Mutations in a nanobody directed at a clostridial ATP-cone protein

The target is an ATP-cone domain-containing protein from Clostridium.

Target sequence: MNVIKKDGSIQNLNIEKIQTSIINASNDINFSLNSSDIKDISNEIITVLNKIRKDNTSTYELVGITIKSLIKLGFRDIAKSYFSHNLI

Starting nanobody sequence, numbered consecutively along the chain: QVQLQESGGGLVQPGGSLRLSCAASGRTFSNYLKSWFRQAPGKEREFVAVALDSDGITFYADSVQGRFTVSRDDAKNTVYLQMNSLKPEDTAVYYCAIKNLGAAYGVYTYWGQGTQVTVSA

Backbone model:
Amino acid sequence: MNVIKKDGSIQNLNIEKIQTSIINASNDINFSLNSSDIKDISNEIITVLNKIRKDNTSTYELVGITIKSLIKLGFRDIAKSYFSHNLI
Amino acid sequence: QVQLQESGGGLVQPGGSLRLSCAASGRTFSNYLKSWFRQAPGKEREFVAVALDSDGITFYADSVQGRFTVSRDDAKNTVYLQMNSLKPEDTAVYYCAIKNLGAAYGVYTYWGQGTQVTVSA
Repeated sequence: MNVIKKDGSIQNLNIEKIQTSIINASNDINFSLNSSDIKDISNEIITVLNKIRKDNTSTYELVGITIKSLIKLGFRDIAKSYFSHNLI
Repeated sequence: QVQLQESGGGLVQPGGSLRLSCAASGRTFSNYLKSWFRQAPGKEREFVAVALDSDGITFYADSVQGRFTVSRDDAKNTVYLQMNSLKPEDTAVYYCAIKNLGAAYGVYTYWGQGTQVTVSA
């Protein structure tokens, strides 16, 4: 699956970059995610991406999916922090 | 092209309420992020509230949490900010902003011209 970046360039999906962004957002609010939480969040994001049945996605679609996945799994404060870093 | 017009600002006493509206002209979609920002004199523009999409997901700045409510009516291309329990610290020009979350036609943030809110003792 390819990701269309903000500048219009195309890259392969890299879940590790998304995980890093989530960890940074959690650290900004002094919350430590464990490896099980990161795995569960990552699996939910991938599950949602597989359901949209597209070859391509965008950075902003991924940010939206990540926020919704965080909220679904009970990490609303992290979702708010993630929103602030990625959509403001 | 999207154009935004804020309305509903004015002068209000502390503890009062105002409802801001932001009407969009042009094409908008349910996957557009619709948000409010404000700028007080001598300060940087700050985030106030967002309605992320039609799923009802909202976030608020800590300073307004529990007092302000953002809502959207995508059928009318309008976003609202209900402001209750207003404080002098809420005095600012309030801006509506819309950002495309969806598929790849570039990233645009559209800003309105702003509406003045003044809360004076």

All structures and binding outcomes described here come from computed models of the complex, and none is a measurement.

(1) The first mutant, V50I, lengthens a CDR2 side chain that rests against helical F83 of the target. It is predicted to bind worse than the starting design, which remains the baseline. Isoleucine still meets F83, but binder L101 loses target L87, suggesting that the extra methyl group disturbs neighboring packing.

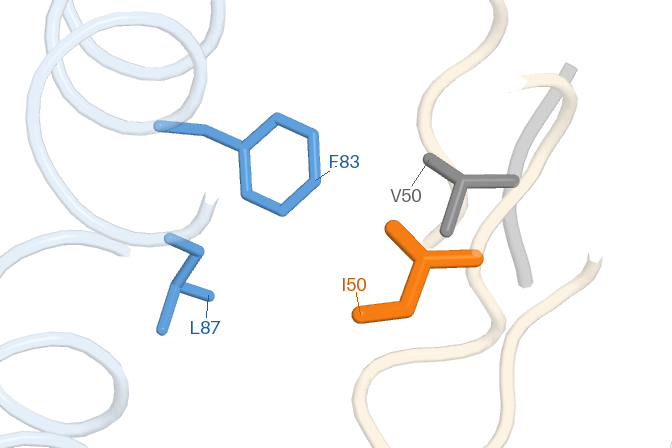
V50I is shown with target F83 and L87, with the old side chain gray, the new one orange and target residues blue. The close-ups each come from a single predicted structure, whose polar contacts are dashed; the discussion ignores those that don't recur across predictions.

(2) F59Q+V107L alters CDR2 F59, which lies against target I67, A79, K80 and F83, and CDR3 V107, which touches target Y60. The pair is expected to reduce affinity sharply and is discarded. No reliable binding mode emerges. Polar glutamine plausibly suits this largely nonpolar helical patch poorly, although V107L may contribute.

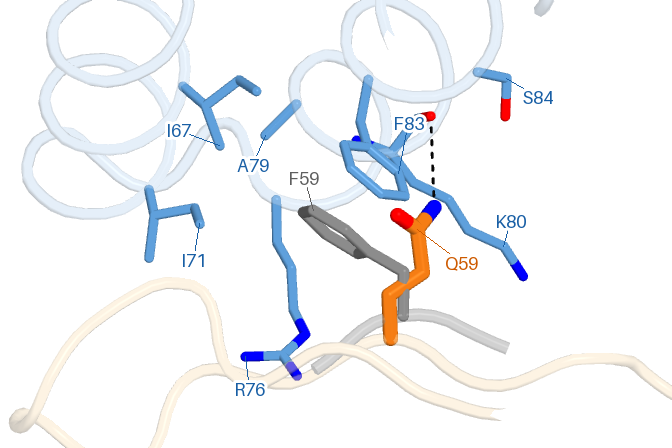
F59Q is shown with target I67, I71, R76, A79, K80, F83 and S84.

(3) F59W+V107F puts larger, aromatic side chains at the same positions, facing the helical patch and target Y60. This mutant is inferior by the score, so the baseline stands. Its placement on the target is also uncertain. Hydrophobicity alone seems insufficient, and one or both rings may be too large.

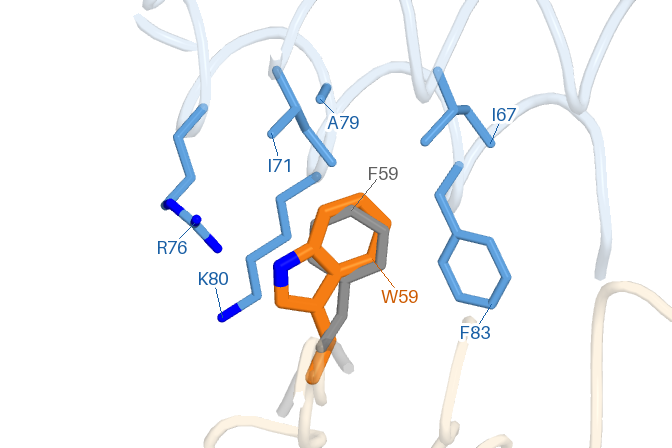
F59W is shown with target I67, I71, R76, A79, K80 and F83.

(4) Y108N replaces a CDR3 tyrosine that has no lasting contact with the target. The mutation is expected to enhance affinity and joins the baseline. Asparagine makes no persistent contact either, so the interface does not explain the gain; an effect on loop conformation is possible.

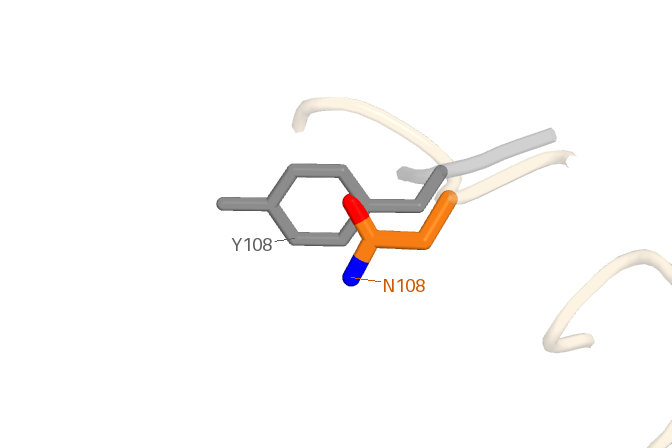
Y108N is shown, with no target residue near enough to draw.

(5) G106P changes a CDR3 glycine that only grazes target K6. The mutant is predicted to bind better and becomes the baseline, now carrying Y108N+G106P. Proline has no consistent target partner in this model. Its ring restricts the backbone, which may help hold the loop in a suitable shape.

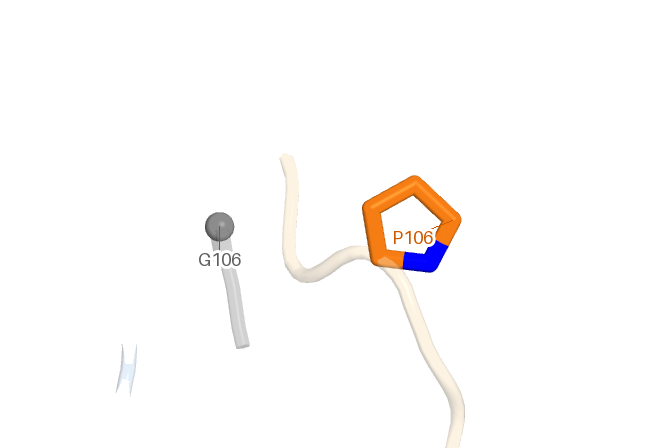
G106P is shown with the old binder superposed on the new pose and no target residue near enough to draw.

(6) F59D+L101V changes both CDR2 and CDR3. Binder F59 now touches target I67, I71, R76, A79, K80 and F83, while L101 contacts target Y60 and L87 and shares a backbone hydrogen bond with E61. The mutant is expected to be a much weaker binder and is dropped. It cannot be placed reliably on the target. Burying aspartate would probably be costly despite the nearby basic residues, and valine shortens a nonpolar contact, but these effects cannot be separated.

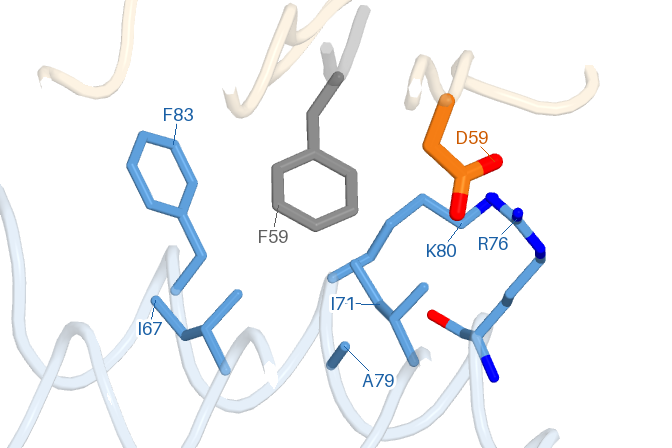
F59D is shown with target I67, I71, R76, A79, K80 and F83.

(7) L33F enlarges a CDR1 leucine that leans on target L87. It is predicted to bind far worse, and leucine stays. Phenylalanine still reaches L87, but binder L101 no longer does. The ring may crowd a site that the two binder leucines otherwise share.

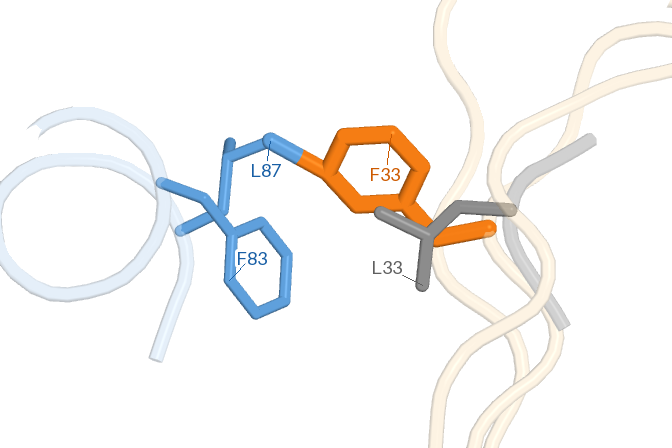
L33F is shown with target F83 and L87.

(8) L101F substitutes the CDR3 leucine that contacts target Y60 and L87 and bonds through its backbone to E61. The mutation is expected to reduce affinity and is not kept. Phenylalanine retains Y60 and L87 and adds target V63 and G64, but the backbone bond disappears. Accommodating the ring probably displaces the loop, offsetting the broader contact.

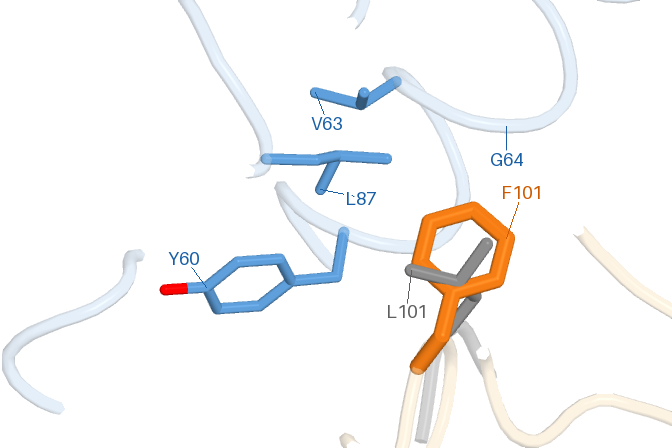
L101F is shown with target Y60, V63, G64 and L87.

(9) D55G+A103S removes a CDR2 aspartate that forms a salt bridge with target K68 and adds a hydroxyl to a CDR3 alanine that brushes target R53, S58 and E61. The mutant is expected to be a stronger binder, and both mutations enter the baseline. G55 has no stable partner, while S103 makes a backbone hydrogen bond to target S58. Binder G102 gains a backbone bond to target R53, and binder A104 settles against R53 and pairs backbone to backbone with S58. Lost in exchange are the contacts of binder I57 with K68, V107 with target Y60, and the L101 backbone with E61. Better anchoring of CDR3 along the target strand may outweigh these losses, though neither mutation can be credited alone.

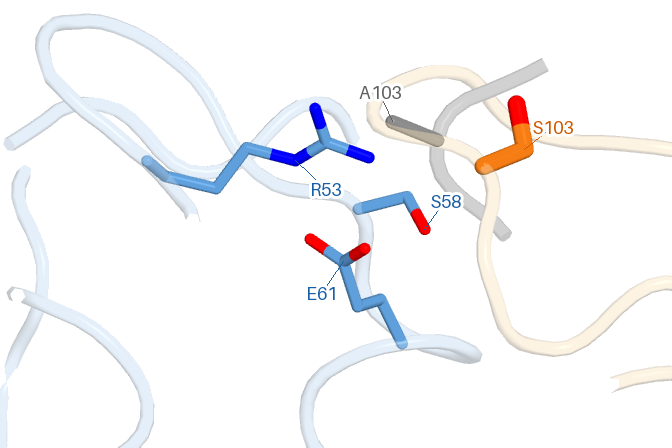
A103S is shown with target R53, S58 and E61.

(10) K99W+L101Y introduces aromatic residues in CDR3, where K99 touches target Y60 and L101 touches both Y60 and L87. This combination is markedly inferior by the score and is set aside. W99 contacts Y60 and L87. Y101 keeps Y60, gives up L87, reaches target G64 and K68, and hydrogen-bonds to K68 and the E61 backbone. However, binder A104 loses its bond to target S58, and binder Y105 loses target I4. The added bulk may pull CDR3 away from the strands.

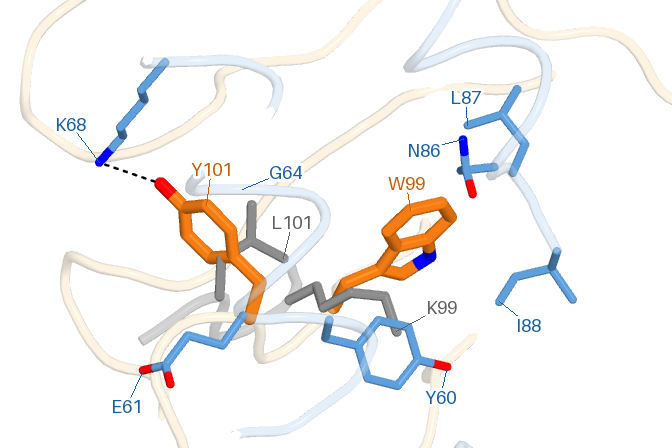
L101Y and K99W are shown with target Y60, E61, G64, K68, N86, L87 and I88.

(11) L33P+T109I replaces the CDR1 leucine beside target L87 and a CDR3 threonine with no regular target contact. The mutant is predicted to bind much worse, leaving the baseline unchanged. The nanobody shifts on the target: P33 meets target Y60 instead of L87, and I109 skims target I88. Binder K99 moves from Y60 to L87, L52 trades K68 for F83, and G102 loses its bond to R53. Either mutation could drive this rearrangement.

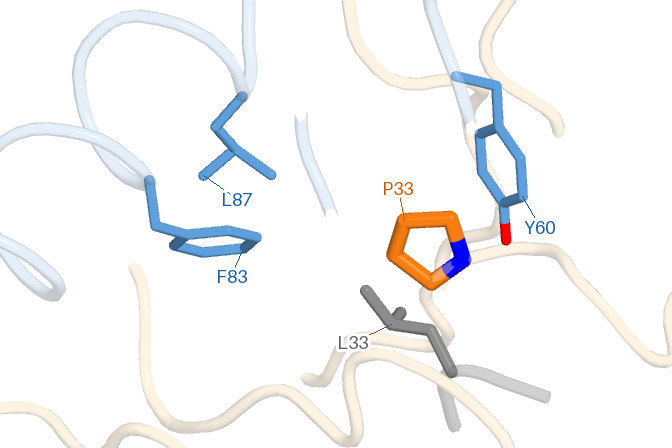
L33P is shown with target Y60, F83 and L87.

(12) A104I enlarges the CDR3 alanine that lies against target R53 and pairs with the S58 backbone. It is expected to be a weaker binder, so alanine is retained. Isoleucine touches R53 and target T57, but the S58 bond is gone. A branched side chain probably keeps the backbones from approaching closely.

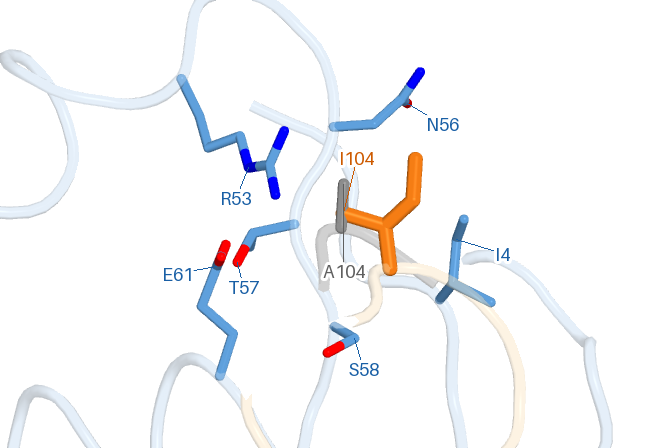
A104I is shown with target I4, R53, N56, T57, S58 and E61.

(13) T109I alone changes the CDR3 threonine that stands clear of the target. It is expected to reduce affinity greatly and is rejected. Isoleucine also stays clear, yet binder A104 loses its S58 bond while V107 regains target Y60. Threonine may support the loop's shape indirectly. This mutation could therefore account for much of the decline in mutant 11.

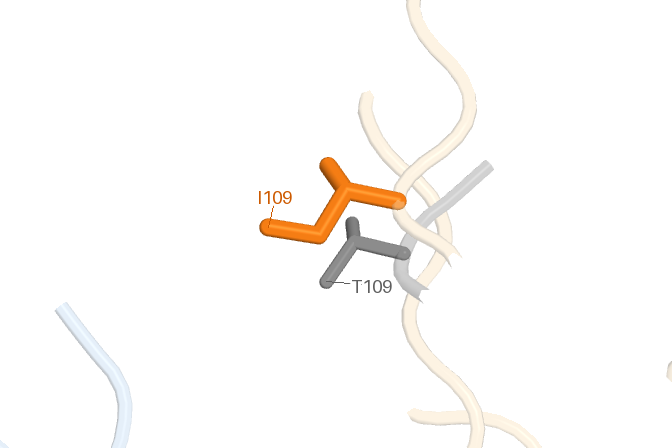
T109I is shown, with no target residue near enough to draw.

(14) L101M+T109I combines that threonine substitution with a more flexible side chain at the position touching target Y60 and L87. The mutant is far inferior by the score and is not carried forward. Methionine keeps both partners, and I109 remains without one. Binder G102 switches its backbone bond from target R53 to S58, S103 loses its S58 bond and touches target T57, and K99 bonds to the L87 backbone. Because T109I is so unfavorable alone, methionine cannot be judged here.

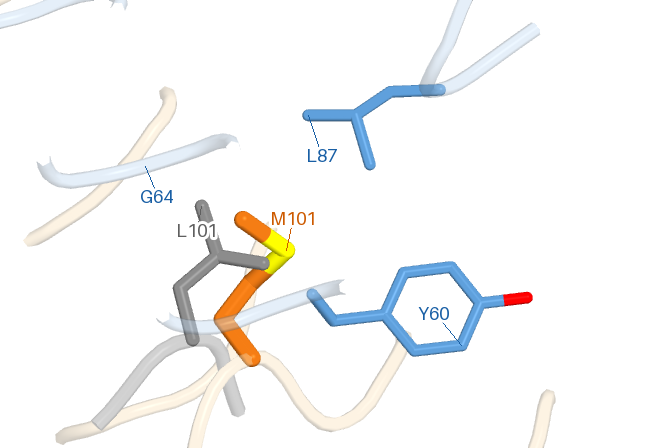
L101M is shown with target Y60, G64 and L87.

(15) L101W places tryptophan where the binder's leucine bridges target Y60 and L87. The mutant is predicted to bind far worse, and the baseline holds. Tryptophan contacts target G64 and L87 but loses Y60, while binder L52 leaves target I67 and K68 for F83. Together with L101F, this suggests that aromatic rings fit poorly here, with the larger one also disturbing CDR2.

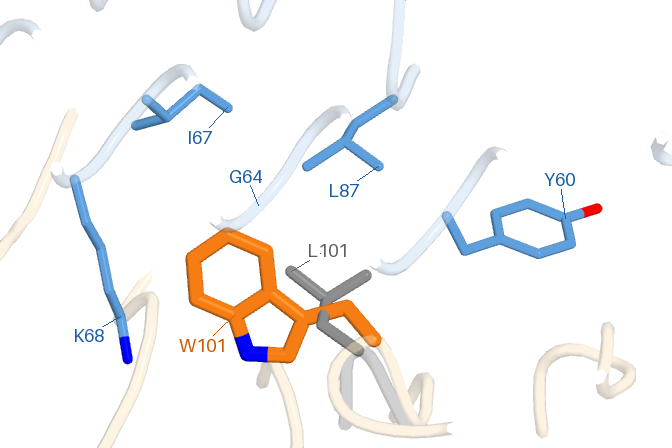
L101W is shown with target Y60, G64, I67, K68 and L87.

(16) Y105E exchanges a CDR3 tyrosine lying against I4, on a target strand, for glutamate. It is expected to reduce affinity substantially and is discarded. Glutamate finds no lasting partner, and binder A104 again loses its S58 bond as V107 returns to target Y60. The ring's nonpolar contact probably helps secure this stretch of the loop.

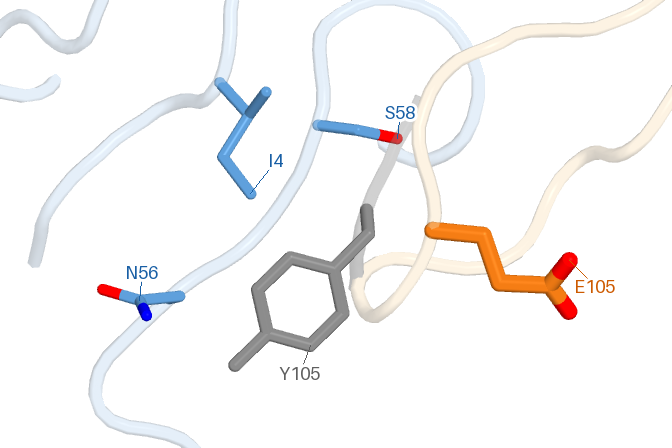
Y105E is shown with target I4, N56 and S58.

The best design overall is mutant 9, which carries D55G+A103S+G106P+Y108N. It is predicted to bind far better than the starting nanobody, with a confidently modeled interface in which binder P106 now contacts target I4, K5 and K6.

Final sequence: QVQLQESGGGLVQPGGSLRLSCAASGRTFSNYLKSWFRQAPGKEREFVAVALDSGGITFYADSVQGRFTVSRDDAKNTVYLQMNSLKPEDTAVYYCAIKNLGSAYPVNTYWGQGTQVTVSA

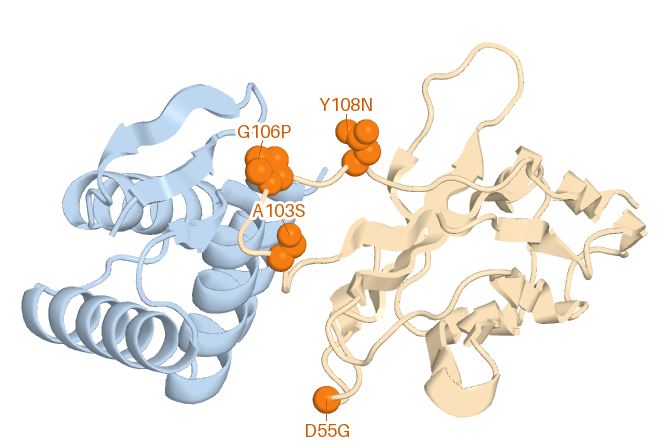
The final complex is shown with the target pale blue, the binder pale orange and side chains that differ from the start as orange spheres.

On the target's helices, the predictions favor closely fitted nonpolar side chains. Binder F59 covers target I67, A79, K80 and F83, supported by F47 and V50 at F83, L52 at I67 and I57 at I71. Binder L33 and L101 meet target L87, while L101 and K99 meet target Y60. Acidic residues complement the surrounding lysines, with binder D53 pairing with K68 and D62 with K80, and the backbones of binder T58 and Y60 bond to R76 and K80. The additional salt bridge from binder D55 appears dispensable, at least alongside A103S.

Along the target's strands and adjoining loops, the predictions favor small residues at binder positions 102 to 104, allowing backbone bonds to R53 and S58, followed by tyrosine against I4 and proline at 106. Asparagine at 108 and threonine at 109 are preferred despite making no persistent contact. The models argue against added bulk at binder positions 33, 50 and 104, aromatic rings at 101, glutamate at 105 and isoleucine at 109. Replacing F59 also looks unfavorable, although it is tested only alongside other mutations. Extra contacts bring no predicted benefit in the mutants that loosen CDR3's backbone pairing with target S58.